Our target is coiled-coil-helix-coiled-coil-helix domain-containing protein 7 from Neoptera, possibly just one domain of it: MAKLSNPNAARLNPCLKEQEQSYECLNKNGFDHEKCEKYFDNYNTCKKFWGQVSRNRRSKGIQPYLPDVEEREKIKAEYFKNVMDN

Our starting binder is an antibody Fv, with heavy and light variable domains: VH: QVQLVQSGAEVKKPGASVKVSCKASGYTSTKYSMHWVRQAPGQGLEWMGETLTGLGLTTYNEKFKGKATMTRDTSTSTAYMELSSLRSEDTAVYYCTISPDYNDYLDYWGQGTLVTVSS VL: DIVMTQTPLSLSVTPGQPASISCRSSQSLRDFFGRLLLEWYLQKPGQSPKLLIYKGSNRASGVPDRFSGSGSGTGFTLKISRVEAEDVGVYYCFQHFDDPPTFGGGTKLEIK

Co-folded model of the target and the binder:
Amino acid sequence: MAKLSNPNAARLNPCLKEQEQSYECLNKNGFDHEKCEKYFDNYNTCKKFWGQVSRNRRSKGIQPYLPDVEEREKIKAEYFKNVMDN
Amino acid sequence: QVQLVQSGAEVKKPGASVKVSCKASGYTSTKYSMHWVRQAPGQGLEWMGETLTGLGLTTYNEKFKGKATMTRDTSTSTAYMELSSLRSEDTAVYYCTISPDYNDYLDYWGQGTLVTVSS
Amino acid sequence: DIVMTQTPLSLSVTPGQPASISCRSSQSLRDFFGRLLLEWYLQKPGQSPKLLIYKGSNRASGVPDRFSGSGSGTGFTLKISRVEAEDVGVYYCFQHFDDPPTFGGGTKLEIK
């Protein structure tokens, strides 16, 4: 599997890095899921975040529903600021 | 240790609204989601929506968009679900439930709130 | 929406005997990592549902080892090796692989 060599993969999957890190852990540990639980948690959190962002944008009619790669860091920063303010 | 205590049973007429509360205690993190699940009399469980508490993002099951409004008050650790334009088919027990770390495992459940809608 | 189909709708079991409950999903619940995003809940009479099994086969805290779960992506089984009186209630499977998360229709377990 060619990592970071497919720019369309990052465009379509906002959690590509987290997914690859989880897979690397599995490969290093003979697919022992318990040894990789921290990486799965990070991937799950990433998926939940971008899934909710996309659903919220769909409900408001803001396209593209999944933000473009260039906007993702700004959007993450905006939501992280809201978490810190709570 | 973790406790979810819901507001008491409600009897409402068609067309009214109701707001169910769910107070969480014993849970110190804001990294959790609050889910709402309904169970009509003699029926199964039905997922209504969730709020990512730390992020303030809410997602509704399309079936309940426009019917349910889910909010929360982090200062009192209380989640709310308001049901509008009540009809007899909205009669059900409504549960709140917490998923730690946004993992979607419905780990901790409130005791349920019966909402009865009758004319 | 992913449809979750449970069988049987109900079963009556003599105490001490095994029980088996099936759940089938309309599409695979196996994620990229090979995890099955399927849980089992038990709702005892007059009580709220309680988590029993997560990720297809992992027992939640405090769940007796007579409960076991297995699955193959679209077919899932909950087994009770020896049924006890406190196991009475309705068992639900639940998927969170795709939105919206959905429950199965439930399987009522009774003591005969």

The site is largely helical. The target offers an acidic stretch at Glu34, Glu37 and Asp41, a polar middle around Lys48, Gln52 and Arg55, and aromatic surfaces around Phe40 and Tyr43 and around Phe49 and Tyr79. I always call binder residues heavy or light, so any other residue is the target's. Numbering runs sequentially along each chain.

Every structure here is computed, and each mutation's effect is inferred from a predicted interface rather than measured. Each design is built on the best so far, which I call the template.

We begin with heavy D101L, in CDR-H3, where the aspartate has no consistent contact with the target. The predicted effect is unfavorable. The complex cannot be placed reliably, and the contacts do not explain why.

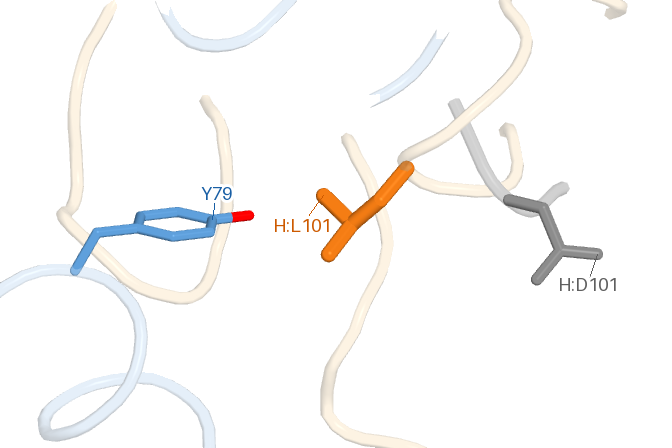
Heavy D101L is shown with target Tyr79, with the old side chain gray, the new one orange and the target blue. Throughout, dashed lines are the polar contacts of just the one model drawn; the text goes by what most predictions agree on, which may be fewer bonds.

Next comes heavy L52Y, in CDR-H2, where the leucine rests against Lys48 and Gln52. For binding, this is expected to make the design inferior to the template. No dependable pose emerges, so I can only suggest that the ring fits poorly in a space that suits leucine.

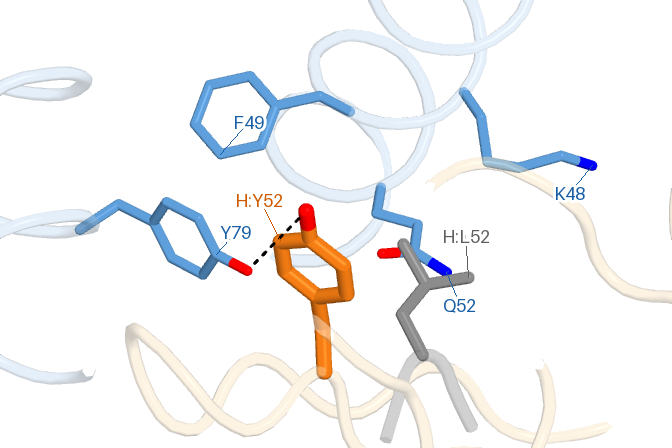
Heavy L52Y is shown with target Lys48, Phe49, Gln52 and Tyr79.

Now consider heavy G54I, Y102W and D104E together. The glycine grazes Val83 and Asn86, the tyrosine lies against Lys48, and the aspartate forms a salt bridge with that lysine. The predicted call is that binding stays about the same, so we keep the template. The isoleucine meets Val83, the tryptophan covers Thr45, Lys48 and Phe49, and the glutamate preserves the bridge. Touching more of the target does not necessarily help.

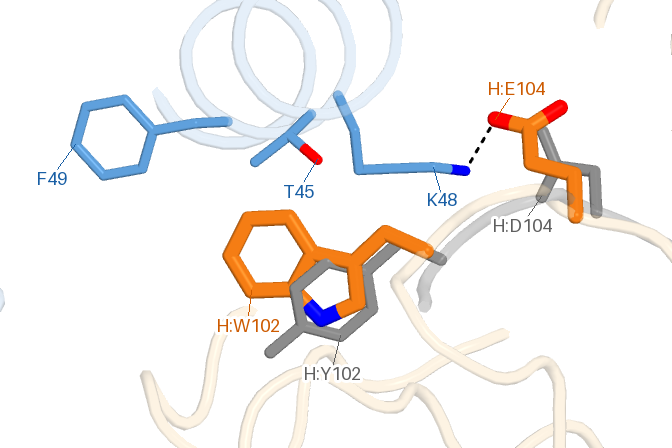
Heavy Y102W and D104E are shown with target Thr45, Lys48 and Phe49.

Another design pairs heavy G54S, at that same glycine, with light F33L. The phenylalanine, in CDR-L1, nestles against Ser22, Phe40 and Tyr43 and makes a backbone hydrogen bond to His33. Modelled binding after these mutations is reduced, with no trustworthy pose. Leucine may fill this aromatic patch less well, though the serine could also be responsible.

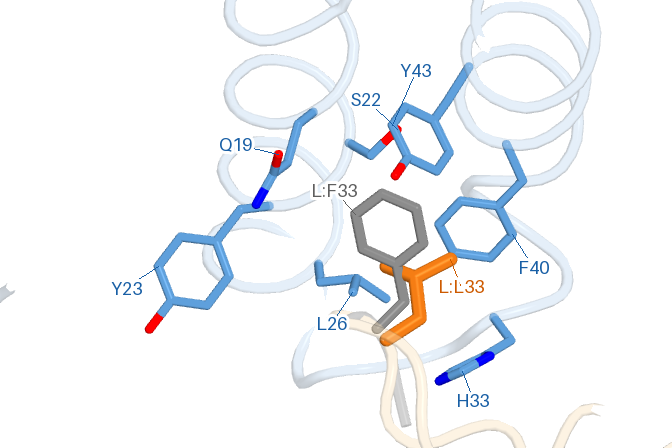
Light F33L is shown with target residues including Ser22, His33, Phe40 and Tyr43.

On either side of that phenylalanine, we make light F32W and G34W. Light Phe32 contacts Gln19 and Tyr23, while light Gly34 just brushes His33. The computed outcome for binding is a decline. The pose is uncertain, but two bulky rings, one replacing a flexible glycine, could distort the loop.

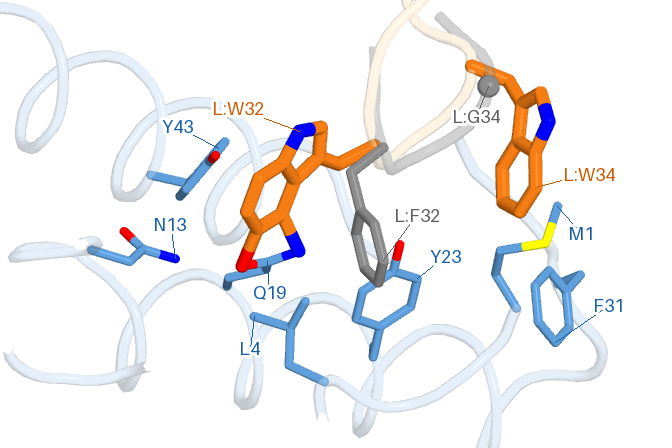
Light F32W and G34W are shown with target residues including Gln19, Tyr23, Phe31 and Tyr43.

Over in CDR-L3, light D99Y replaces an aspartate that forms a salt bridge with Arg55. The prediction is favorable, and this becomes our template. The tyrosine lies against Arg55 and hydrogen bonds to Lys48. Elsewhere, heavy Leu57 gains contact with Phe49, and heavy Tyr102 with Thr45. A ring tipped with a hydroxyl can engage both basic residues, which seems to outweigh the lost charge pair.

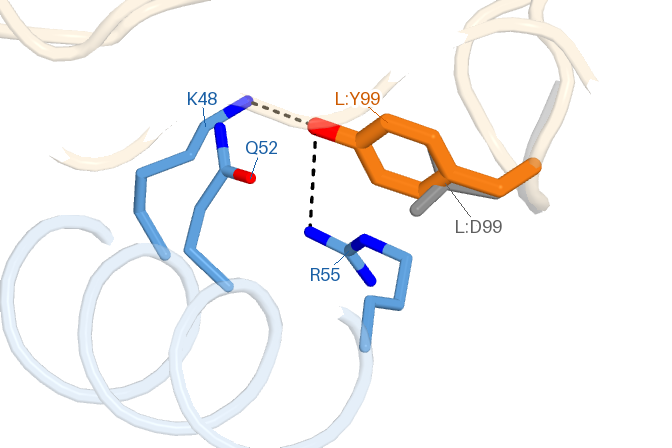
Light D99Y is shown with target Lys48, Gln52 and Arg55.

Now we combine heavy L52Y with light F33Y, R35N and Y99F. Heavy Leu52 touches Lys48 and Gln52, and light Phe33 occupies the patch around Phe40 and Tyr43. Light Arg35 touches Phe40 and hydrogen bonds to Asn44, while light Tyr99 spans Lys48 and Arg55. As a binder, this design is predicted to be far inferior to the template. Without a reliable pose we cannot divide the blame, although heavy L52Y is unfavorable alone and light Y99F removes the hydroxyl that can reach Lys48.

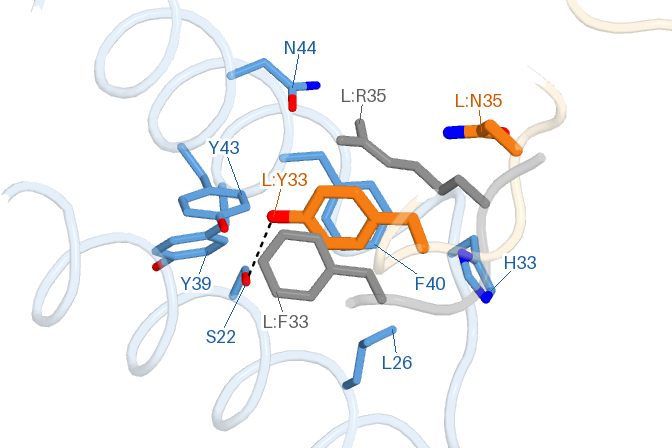
Light F33Y and R35N are shown with target residues including Leu26, Phe40, Tyr43 and Asn44.

Let's look at heavy G54A, D101L and Y102S. The glycine skims Val83, the aspartate has no stable partner, and the tyrosine rests on Thr45 and Lys48. The predicted call is enhanced binding, and all three mutations go forward.

The pose shifts. Heavy Ala54 meets Tyr79 and makes a backbone hydrogen bond to Asn82. Heavy Leu101 lies against Thr45, Lys48 and Tyr79, while heavy Ser102 touches Asp41 and makes a backbone hydrogen bond to Asn44. Heavy Lys31 leaves Thr45 for Val83. Remember that heavy D101L alone is unfavorable in the starting design. Perhaps shrinking its neighbor makes room for the leucine, but these designs do not isolate that effect.

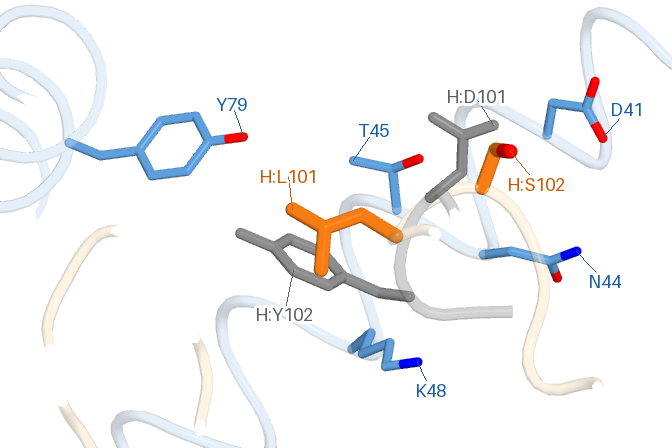
Heavy Y102S and D101L are shown with target Asp41, Asn44, Thr45, Lys48 and Tyr79, with the old binder laid onto the new pose.

Heavy L52I changes only the branching of a side chain that now sits against Phe49 and Gln52. Binding after this mutation is predicted to be reduced. The isoleucine keeps Gln52 but touches Lys48 in place of Phe49. The position appears to depend on leucine's shape as well as its hydrophobicity.

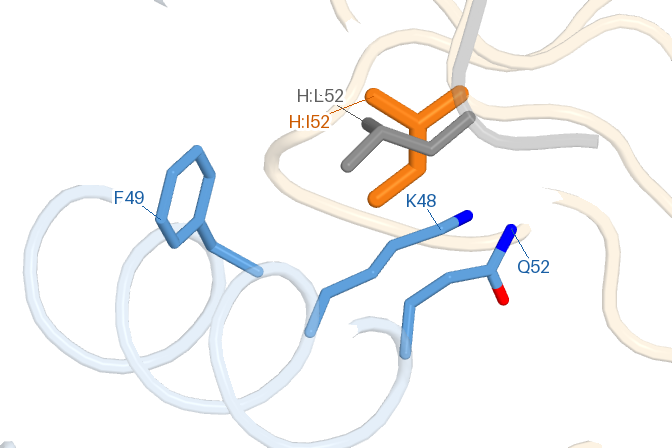
Heavy L52I is shown with target Lys48, Phe49 and Gln52.

We then make heavy S33L and D104S with light F32D and N58R. Heavy Ser33 grazes Lys48, with which heavy Asp104 forms a salt bridge. Light Phe32 now only brushes Gln19, Tyr23 and Tyr43, and light Asn58 has no lasting contact. The computed outcome for binding is an improvement, so this is the new template.

Light Arg58 forms a salt bridge with Glu37, and light Arg35 gains bridges to Glu37 and Asp41. Heavy Ser104 holds Lys48 through a hydrogen bond, while heavy Leu33 and light Asp32 make only glancing contact. Better charge matching along the acidic stretch is a plausible reason, though the credit belongs to the group.

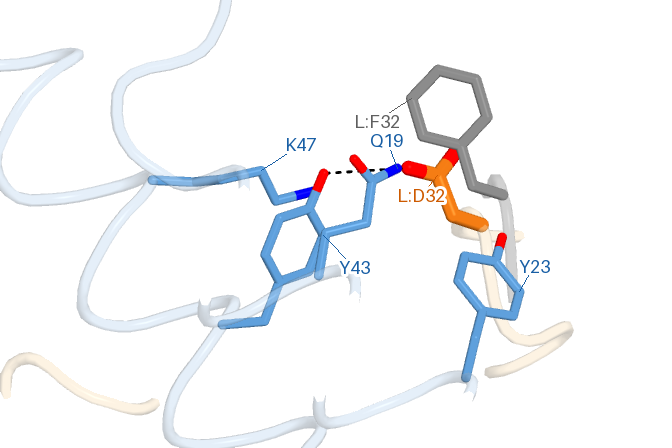
Light F32D is shown with target Gln19, Tyr23, Tyr43 and Lys47.

Heavy L101H replaces the leucine lying against Thr45 and Lys48. The modelled effect is unfavorable. The histidine touches Thr45 and Phe49 and hydrogen bonds to Gln52, but heavy Thr59 loses its own bond to Gln52. We may be giving up a useful nonpolar side chain merely to exchange one hydrogen bond for another.

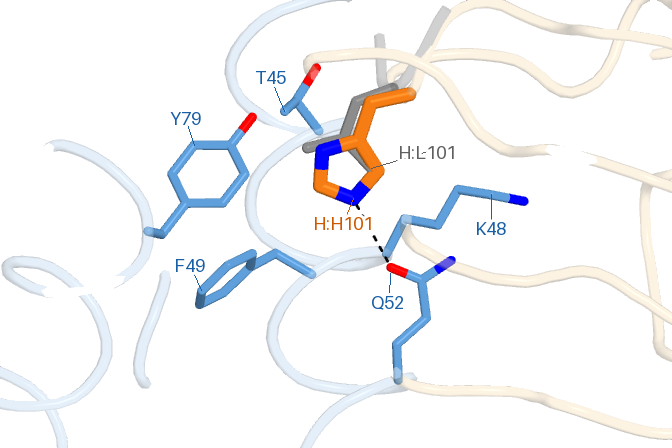
Heavy L101H is shown with target Thr45, Lys48, Phe49, Gln52 and Tyr79.

In CDR-H1, heavy L33W enlarges a residue that scarcely reaches Lys48 and Gln52. The expected result is a binder inferior to the template. The tryptophan presses against Lys48, Phe49 and Gln52, and heavy Glu50 gains a salt bridge with Lys48, yet heavy Leu101 loses Thr45. Possibly the large ring makes its contacts at the expense of CDR-H3.

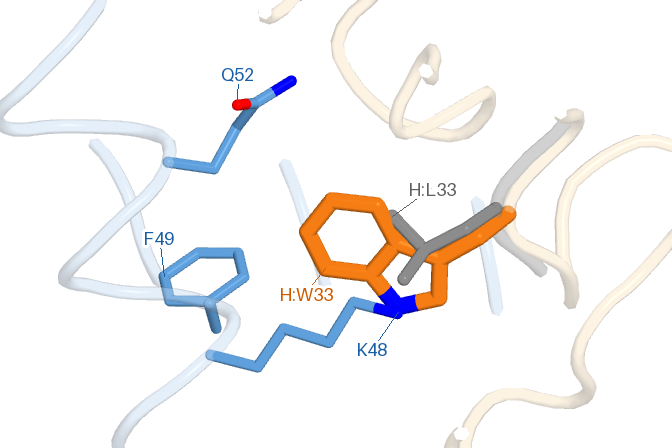
Heavy L33W is shown with target Lys48, Phe49 and Gln52.

Take heavy L52Q, T59H and L101V with light R35L. Heavy Leu52 contacts Phe49 and Gln52, heavy Thr59 hydrogen bonds to Gln52 and Arg55, and heavy Leu101 contacts Thr45 and Lys48. Light Arg35 rests on Phe40 and bridges to Glu37 and Asp41. The predicted call is reduced binding. The glutamine trades Phe49 for Tyr79, the histidine keeps only Arg55, and the valine keeps only Thr45. Light Leu35 touches Glu37 and Phe40 but cannot form salt bridges. Any of these losses could contribute.

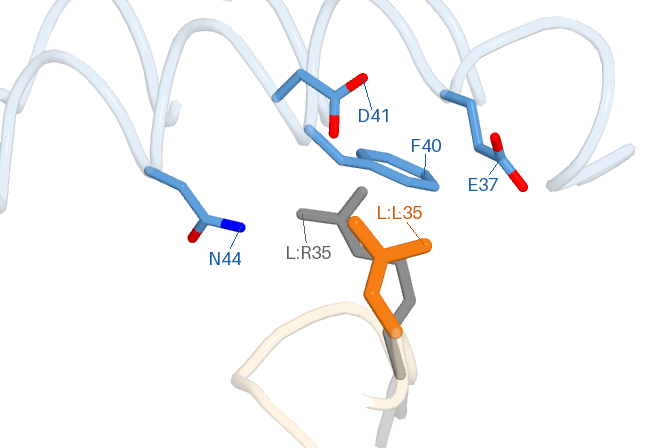
Light R35L is shown with target Glu37, Phe40, Asp41 and Asn44.

Light L37R and P101Y change two residues with no regular contact with the target. Modelled binding afterwards is improved, and both join the template. The arginine hydrogen bonds to Asn44 and the tyrosine to Lys48, which also gains a salt bridge with heavy Glu50 and contact with heavy Leu33. Together, these additions apparently outweigh two costs: light Arg37 sits near the like charge of Lys47, and light Arg35 loses its bridge to Asp41.

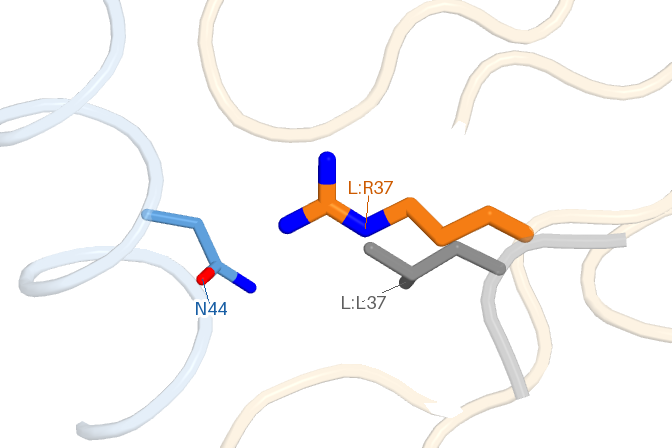
Light L37R is shown with target Asn44.

Now we make heavy L33K and S104R. The leucine rests against Lys48, and the serine hydrogen bonds to it. The computed outcome for binding is a large decline. The new lysine bonds to Gln52, and the arginine lies along Asn44 and Lys48. However, heavy Glu50 loses its bonds to Lys48 and Gln52, and heavy Thr59 its bond to Gln52. Crowding positive charges around a target lysine probably disrupts this network.

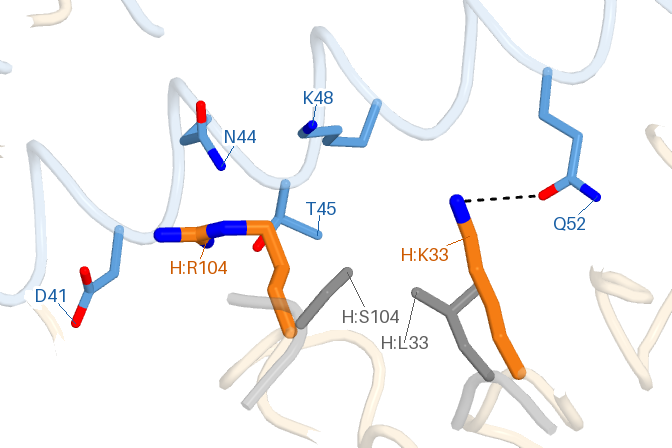
Heavy L33K and S104R are shown with target Asp41, Asn44, Thr45, Lys48 and Gln52.

Another design combines heavy E50Q and L57I with light R58A and Y99D. Heavy Glu50 bonds to Lys48 and Gln52, and heavy Leu57 touches Val53 and Asn56. Light Arg58 bridges to Glu34 and Glu37, while light Tyr99 hydrogen bonds to Lys48 and Arg55. The prediction is unfavorable. The isoleucine keeps the leucine's partners and adds Gln52, and the aspartate pairs with Arg55. But neither the glutamine nor the aspartate holds Lys48, and the alanine loses both glutamates. Those polar losses are the likely cause.

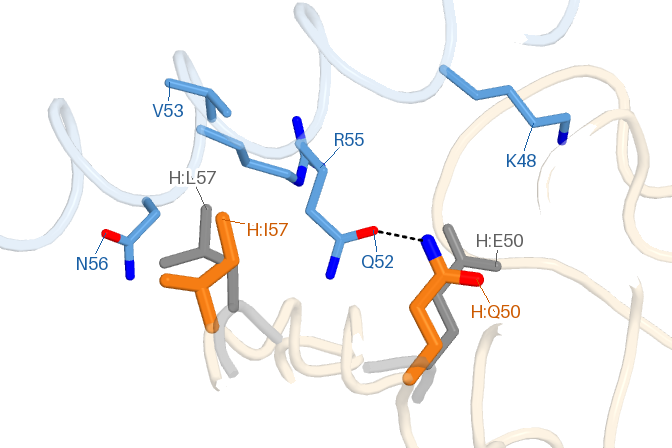
Heavy L57I and E50Q are shown with target Lys48, Gln52, Val53, Arg55 and Asn56.

Consider heavy T28Y, L33Q and L57T. Heavy Thr28 grazes Asn86, heavy Leu33 contacts Lys48, and heavy Leu57 contacts Val53 and Asn56. In binding terms, the design is predicted to be inferior to the template. The tyrosine finds no stable partner, the glutamine stays against Lys48, and the new threonine keeps only Asn56. Heavy Glu50 also loses its bond to Gln52. That loss, or the missing nonpolar contact with Val53, may explain the result.

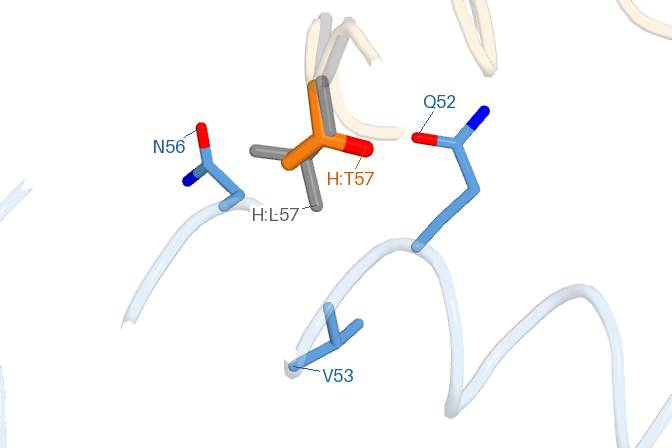
Heavy L57T is shown with target Gln52, Val53 and Asn56.

The best design overall carries heavy S33L, G54A, D101L, Y102S and D104S, with light F32D, L37R, N58R, D99Y and P101Y. It is predicted to bind far better than the starting design, and its interface is modelled with confidence.

Here is its sequence: VH: QVQLVQSGAEVKKPGASVKVSCKASGYTSTKYLMHWVRQAPGQGLEWMGETLTALGLTTYNEKFKGKATMTRDTSTSTAYMELSSLRSEDTAVYYCTISPLSNSYLDYWGQGTLVTVSS VL: DIVMTQTPLSLSVTPGQPASISCRSSQSLRDDFGRLRLEWYLQKPGQSPKLLIYKGSRRASGVPDRFSGSGSGTGFTLKISRVEAEDVGVYYCFQHFDYPYTFGGGTKLEIK

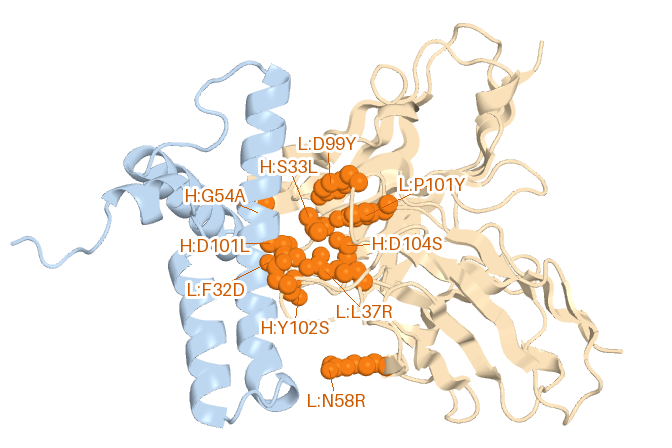
The whole final complex is shown with the target pale blue, the binder pale orange and the mutated side chains as orange spheres.

So what does this target want? At the center, the predictions favor surrounding Lys48 with an acid and hydroxyl groups: heavy Glu50, heavy Ser104, light Tyr99 and light Tyr101. Beside them, heavy Thr59 hydrogen bonds to Gln52 and Arg55. Of the gains, only light Tyr99 is demonstrated on its own. Positive charge is favored facing the acidic stretch, at light Arg35, Lys55 and Arg58, with light Arg37 reaching Asn44.

For the nonpolar contacts, the predictions favor light Phe33 in the patch around Phe40 and Tyr43, and leucines at heavy 52, 55, 57 and 101 across Thr45, Phe49, Val53 and Tyr79, accompanied by small residues at heavy 54 and 102. They argue against reshaping heavy Leu52, putting tryptophan at heavy 33 or histidine at heavy 101, and flanking light Phe33 with two tryptophans. They weigh especially against adding positive charges together at heavy 33 and 104, next to the target's Lys48.